# Side-chain swaps in a minibinder against an anti-sigma factor antagonist

Target, an anti-sigma factor antagonist (possibly one domain) from unclassified Acaryochloridaceae: MSSTVIVLQPQNLLDGATSEILRQEINLALSQGADIILIDCQQLSYMDSSGLGSLVLALKSVREASCRLALCSLCPQVAFLFELTNTDQVFDIYVNRQAFDNHLQAT

Starting binder, 91 residues: SKFDKKKFAEKLDKAIDLYKNGSKEEKEKAFELILQLIYVGVKNNLGLEDLKKYGLVEEFREIVKNGMRNLYKKNGLDVEELEEFFKEIEQ

Structure prediction before any mutation:
């Protein structure tokens, strides 16, 4: 059982404009046959509501393609938005890249 | 960091009052200020439980959800799909 994991690293902030770019990268990863798309947020320091909405939209597209979407390394402000909106209940969120890698190996 | 919880609370209280009682333009400015204050607070280990002490969890949730709705509208997407998503995660 092998999985194709594509890792994307959004930088700085995720708002309406930059999240559109991220969604395009996600769609490209799907067309390339990704089984799992990991959004590594280590370099992401801020997200607004448009950014969160774009991730929810991307989640739908990723699931329709029978792919998984995961995030890791959320800064406190970004994690707060997920928690505030209860969207953390439906996103696969890992504390860091290593936690994701460990989980992937165990499965 | 020189985080002063008392000053933070005072600034948040003022911003919240302006949000609740201000003009449309003042509400918009207050919303942005509140987001900045939450950003600072979260960086200093304040979380959702601290926001609950101010009685504003539901108000902030709706502000963020409205921003998500606006994204859907601007992209010509079906807002009802987003509403069903919210219903699912809130059950």
């Amino acid at each position: 059982m092998s999985s194709t994991v594509i890792v994307l690293q959004p930088q700085n902030l995720l708002d309406g404009a930059t999240s559109e770019i991220l969604r395009q990268e996600i769609n490209l990863a799907l067309s390339q046959g990704a089984d799992i798309i990991l959004i590594d947020c280590q370099q992401l320091s801020y997200m607004d509501s448009s950014g969160l909405g774009s991730l929810v939209l991307a989640l739908k597209s990723v699931r329709e393609a029978s792919c998984r979407l995961a995030l890791c390394s959320l800064c406190p402000q970004v994690a707060f938005l997920f928690e505030l909106t209860n969207t953390d209940q439906v996103f696969d969120i890992y504390v860091n890249r290593q936690a994701f890698d460990n989980h992937l190996q165990a499965t | 960091s020189k985080f002063d919880k008392k000053k933070f609370a005072e600034k948040l209280d003022k911003a919240i009052d302006l949000y609740k009682n201000g003009s449309k333009e003042e509400k918009e400015k207050a919303f942005e200020l509140i987001l900045q204050l939450i950003y600072v607070g979260v960086k200093n280990n304040l979380g959702l439980e601290d926001l609950k002490k101010y009685g504003l969890v539901e108000e902030f949730r709706e502000i963020v959800k409205n921003g998500m709705r606006n994204l859907y509208k601007k992209n010509g997407l079906d807002v009802e799909e987003l509403e069903e998503f919210f219903k699912e995660i809130e059950q």

The site was mostly helical. Binder helices 2 and 3 lay against target Y46 and the P76–L84 stretch, helix 4 ran from L84 across S49–S54, and helix 5 reached V56, K60 and N86–V90. All structures and outcomes were computed, and none was measured in an assay. Each step applied swaps to the parent, the best binder so far, and was compared with it.

## 1. L71F + I89V

Binder L71 rested on target S50, G53 and S54, and binder I89 on N86, T87 and V90. Predicted affinity increased, and both swaps were carried forward. F71 covered the same residues, V89 gave up T87, and binder Y72 gained a hydrogen bond to the target L57 backbone. A flat ring may suit the surface left open by small serines and glycine, although neither swap was tested alone.

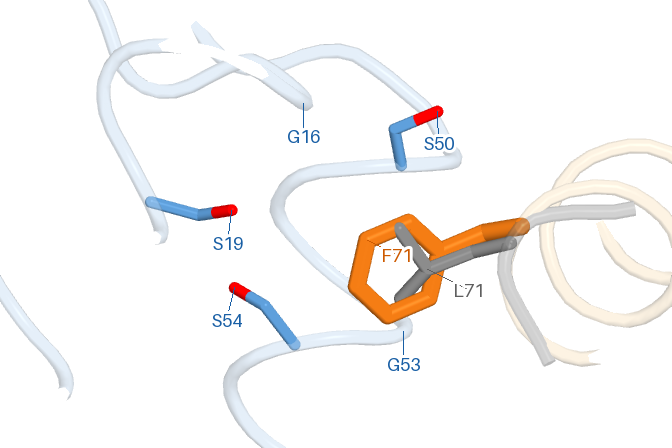
L71F beside target S50, G53 and S54, with the old side chain gray, the new one orange and target residues blue. Each close-up shows one of several predicted models, with close polar atoms joined by dashes; the description keeps to bonds found in a majority of the models.

## 2. L35I + Q36R + G47I + R61K

Binder L35 grazed target Y46, G47 grazed F80, and Q36 had no lasting partner. Binder R61 lay against target L84 and hydrogen-bonded to its backbone. These swaps increased predicted affinity, and all four entered the parent. I35 settled against Y46 and binder V89 reached T87, while K61 kept the packing without the hydrogen bond. R36 and I47 added little contact, so the gain may have come from closer packing elsewhere.

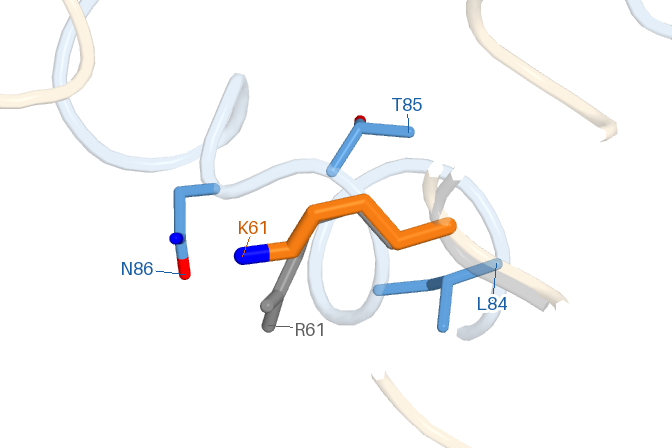
R61K near target L84, T85 and N86.

## 3. G67A + M68R

Binder G67 brushed target S49, and M68 lay across S49, L52 and G53. Predicted affinity decreased sharply. No reliable binding arrangement emerged. Arginine may have put a charge on a patch suited to a neutral chain, or alanine may have crowded S49.

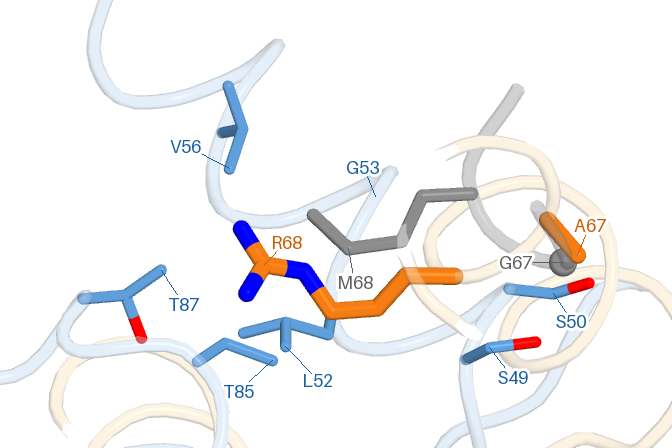
G67A + M68R overlaid on the parent's pose, with target S49, L52 and G53.

## 4. G67N + F71L + F85Y

Binder G67 lay just within reach of target S49, F71 covered S50, G53 and S54, and F85 contacted V56, T87, V90 and F91. A large decrease in predicted affinity followed, although N67 and Y85 formed hydrogen bonds to S49 and T87, respectively. L71 retained only S50, Y85 lost F91, and binder Y72 lost its backbone hydrogen bond. The new polar contacts apparently did not repay the lost packing.

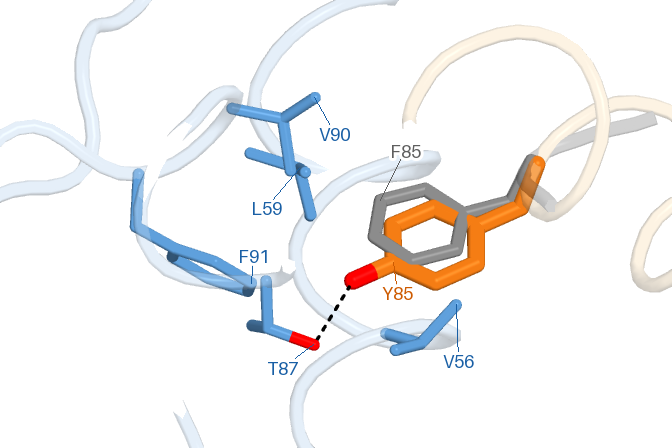
F85Y among target V56, T87, V90 and F91.

## 5. V57Y + K61S + V64S + Y72F

Binder V57 skimmed target L84, K61 leaned on it, and V64 touched S49, L84 and T85. Binder Y72 contacted target G53 and the L57 backbone. Predicted affinity decreased steeply. Y57 packed against L84 and both serines made hydrogen bonds, but S64 lost valine's packing and F72 had no hydroxyl to offer L57. Either loss could have contributed.

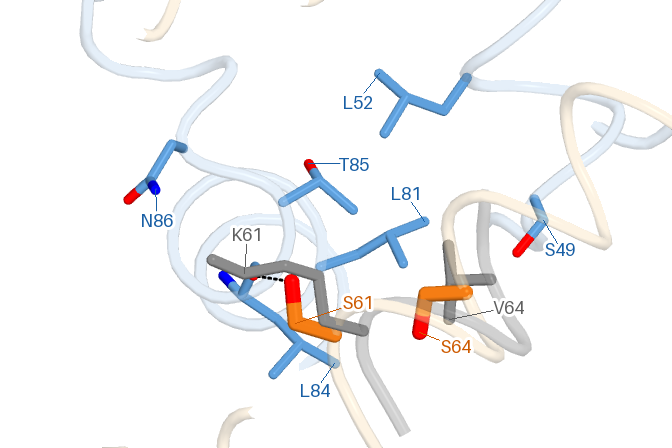
V64S + K61S near target S49, L84 and T85.

## 6. V42R + L48I

Binder V42 sat against target P76, Q77 and F80, and binder L48 against F80, E83 and L84. The pair decreased predicted affinity. R42 found no stable partner and I48 missed L84. A long, charged side chain was probably a poor substitute for valine beside the proline and phenylalanine rings.

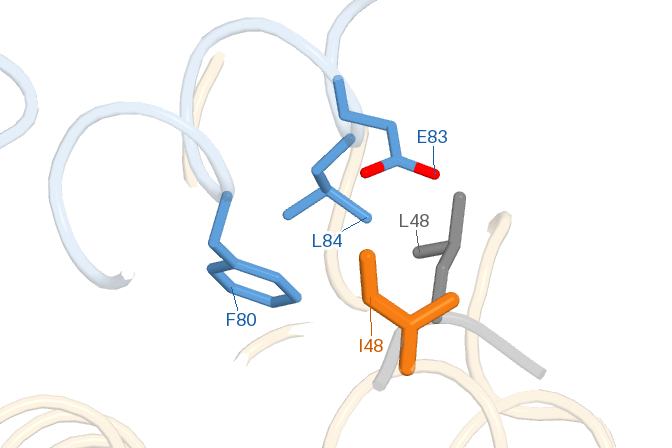
L48I beside target F80, E83 and L84.

## 7. I47T + E59D + F85V

Binder I47 grazed target F80, E59 had no persistent contact, and F85 spanned V56, T87, V90 and F91. Predicted affinity was essentially unchanged, and the parent was retained. T47 and D59 remained peripheral, and V85 touched only V56. Binder L82 now also packed against V56, perhaps compensating for the missing ring.

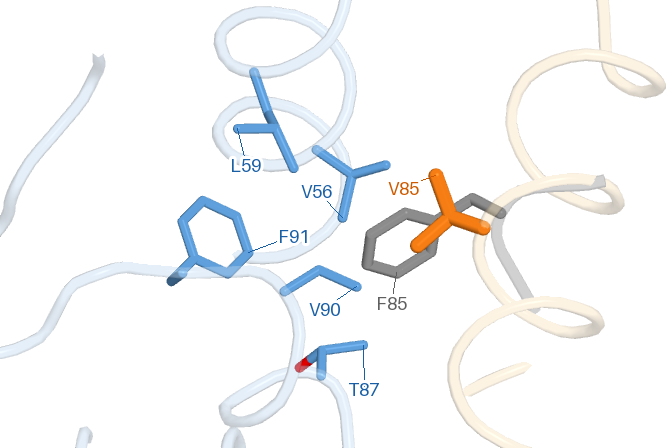
F85V with target V56, T87, V90 and F91.

## 8. L82F + V89L

Binder L82 made slight contact with target V56, while V89 rested on N86, T87 and V90. The result was a large decrease in predicted affinity. F82 made no lasting contact, L89 lost V90, and binder L48 and V64 both left L84. The larger side chains may have shifted helix 5 and disturbed the wider interface.

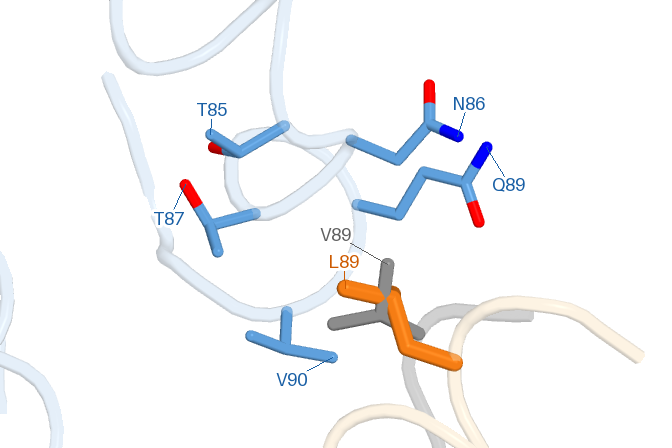
V89L near target N86, T87 and V90.

## 9. L51D + F60L

Binder L51 and F60 both touched target F80, and F60 also reached L84. Predicted affinity decreased. D51 disengaged, L60 kept only L84, and binder L48 lost both target residues. Aspartate offers little to an aromatic ring and is costly to bury, so it may have loosened this hydrophobic cluster.

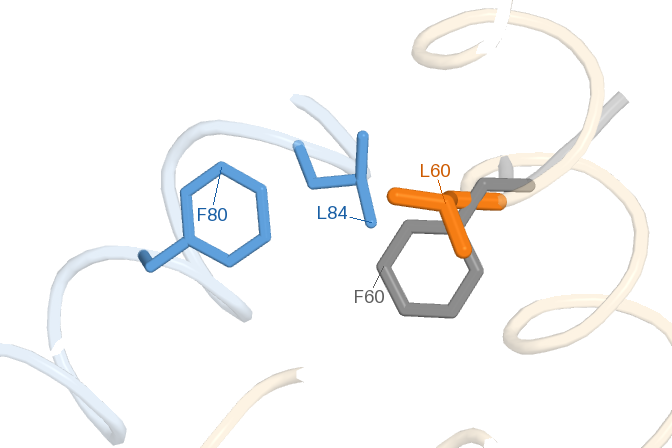
F60L beside target F80 and L84.

## 10. K61W + E81K

Binder K61 lay on target L84, and binder E81 formed a salt bridge with K60. Predicted affinity decreased greatly, and the binder could not be placed with confidence. Charge repulsion between K81 and K60 or crowding by tryptophan could each explain this.

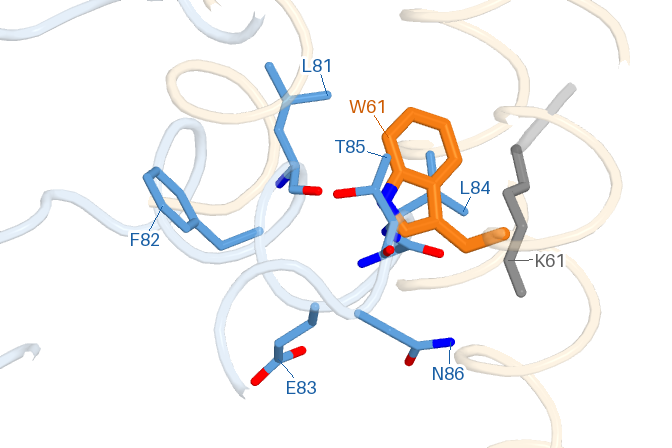
K61W superimposed on the parent's pose, near target E83, L84 and T85.

## 11. Y72H + V89D

Binder Y72 touched target G53 and hydrogen-bonded to the L57 backbone, while binder V89 contacted N86, T87 and V90. Together the swaps caused a marked decrease in predicted affinity. H72 lost the hydrogen bond, D89 retained only N86, and binder E81 came close to the like-charged target E64. Histidine was probably too short to reach the backbone, and aspartate too polar for V90.

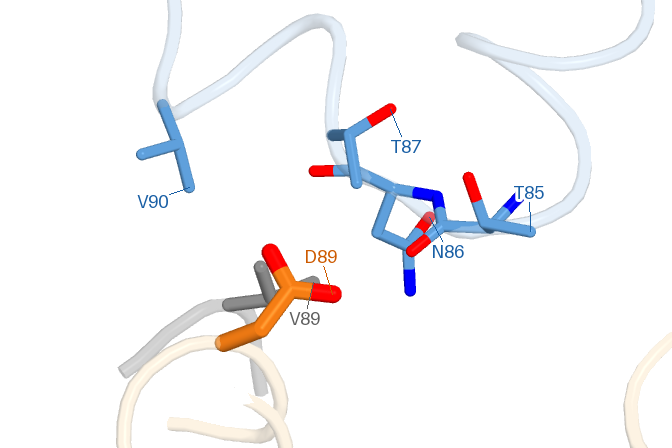
V89D with target N86, T87 and V90.

## 12. A30I + E81D + F85V

Binder A30 had no regular target contact, E81 paired with target K60, and F85 covered V56, T87, V90 and F91. Predicted affinity held about level, so the parent stayed. I30 remained uninvolved and D81 preserved the salt bridge, although the one between binder E88 and target R63 disappeared. V85 touched V56 and V90, with binder L82 again joining it on V56. The ring at 85 therefore seemed dispensable.

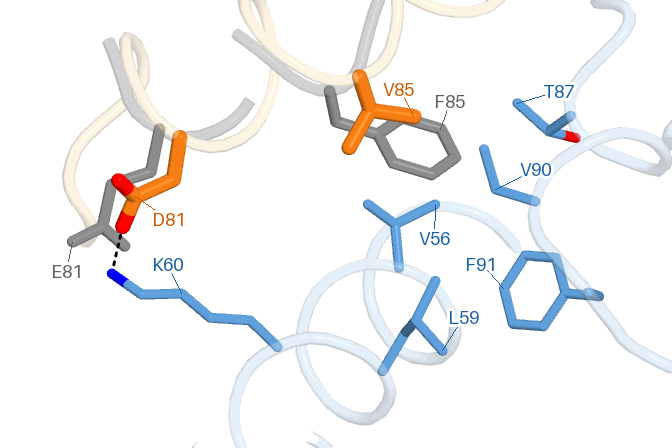
E81D + F85V near target V56, K60 and V90.

## 13. V42S + F60W + M68E + E88Y

Binder V42 contacted target P76, Q77 and F80; F60 contacted F80 and L84; and M68 contacted S49, L52 and G53. Binder E88 touched target V90 and formed a salt bridge with R63. Predicted affinity decreased severely, with no dependable pose to inspect. As in step 3, position 68 had become charged, suggesting that neither charge suited it, though both variants carried other swaps.

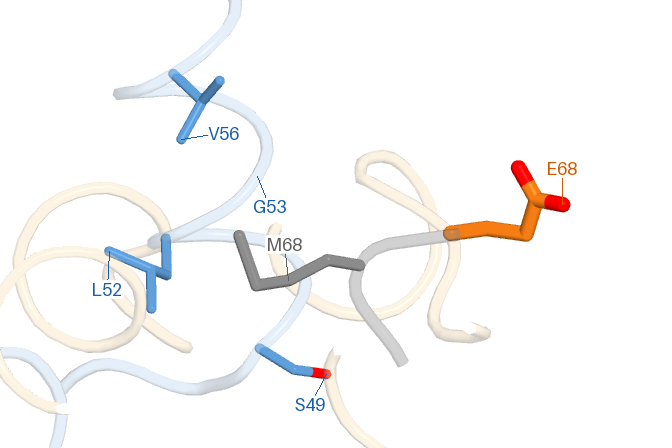
M68E placed on the parent's pose, with target S49, L52 and G53.

## 14. V42A + V64I + V89L

Binder V42 lay against target P76, Q77 and F80, V64 against S49, L84 and T85, and V89 against N86, T87 and V90. Replacing these valines decreased predicted affinity. A42 only brushed P76, I64 exchanged L84 for L81, and L89 kept the same partners. Lost packing at 42 was a plausible cause, although V89L had also appeared in the decrease at step 8.

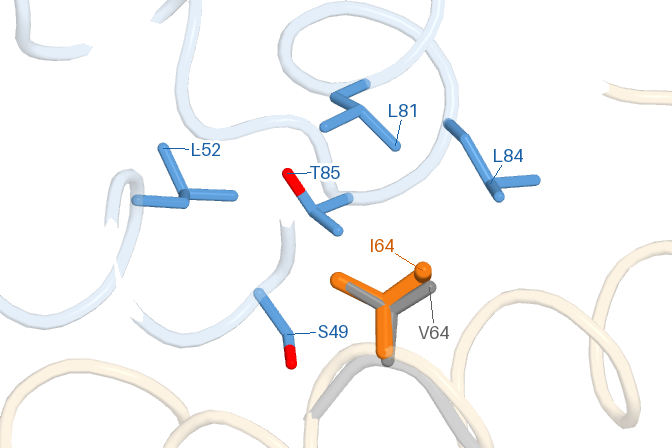
V64I among target S49, L81, L84 and T85.

## 15. L51F + G67N + L77M

Binder L51 touched target F80, G67 skimmed S49, and L77 touched L57. A decrease in predicted affinity resulted. Each new residue packed against the same partner, but binder L48 and V64 left L84, and F60 left F80. Extra bulk at 51 or 67 may have displaced these neighbours.

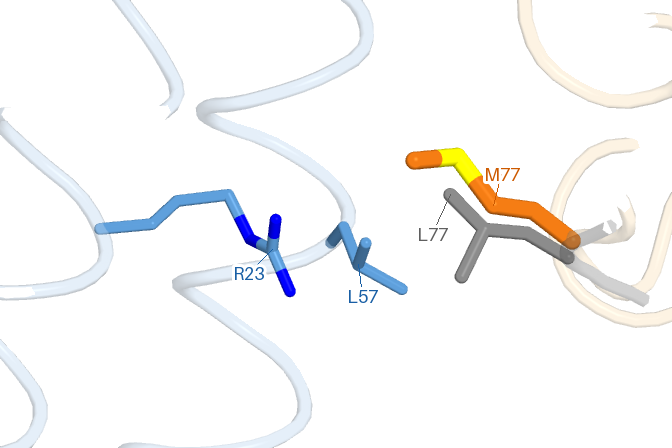
L77M near target R23 and L57.

## 16. L48I + F60L + L77F

Binder L48 contacted target F80, E83 and L84, F60 contacted F80 and L84, and L77 contacted L57. Predicted affinity increased, and this variant became the parent. I48 kept all its partners, L60 kept L84, and F77 extended from L57 to R23. Binder L82 gained V56 and F85 gained L59, while V64 left L84. The ring at 77 may have helped by covering more surface, though its effect was not isolated. The presence of L48I and F60L here suggested that V42R and L51D had driven the decreases in steps 6 and 9.

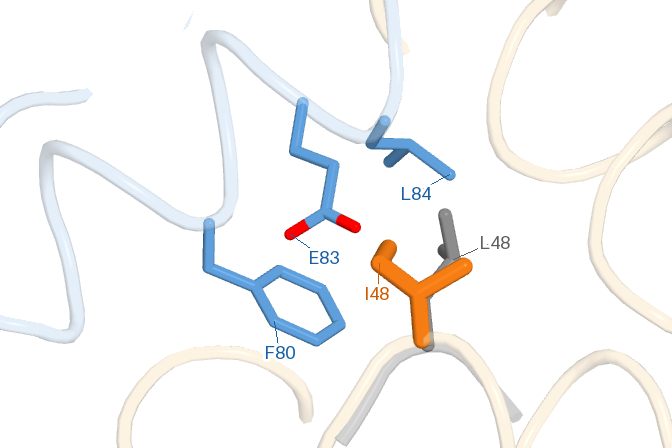
L48I against target F80, E83 and L84.

## Final design and target preferences

The best design combined steps 1, 2 and 16. It had a confidently modelled interface and much higher predicted affinity than the start.

Final binder: SKFDKKKFAEKLDKAIDLYKNGSKEEKEKAFELIIRLIYVGVKNNLIIEDLKKYGLVEELKEIVKNGMRNFYKKNGFDVEELEEFFKEVEQ

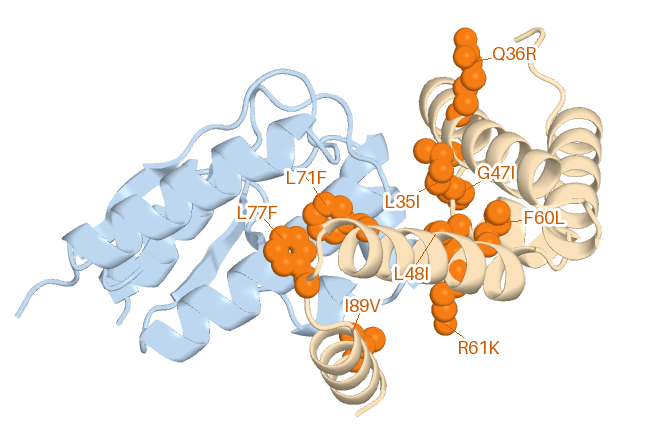
The final complex, with the target pale blue, the binder pale orange and side chains changed from the start as orange spheres.

Because swaps came in groups, preferences at single positions remained inferences. The predictions favored hydrophobic packing around target F80 and L84, supplied by binder V42, I48, L51, L60 and neighbouring V64. Along target S49–L57 and out to R23, they favored glycine at binder 67, neutral methionine at 68, phenylalanine at 71 and 77, and tyrosine at 72 for its backbone hydrogen bond. In helix 5 they favored an acidic residue at 81 facing target K60, leucine at 82 and compact valine at 89, while 85 tolerated phenylalanine or valine.

Modelled binding was weaker in variants with charge at binder 42, 51, 68 or 89, lysine at 81, any tested side chain at 67, or added bulk at 51, 82 or 89. Trading hydrophobic packing for new hydrogen bonds was also disfavored.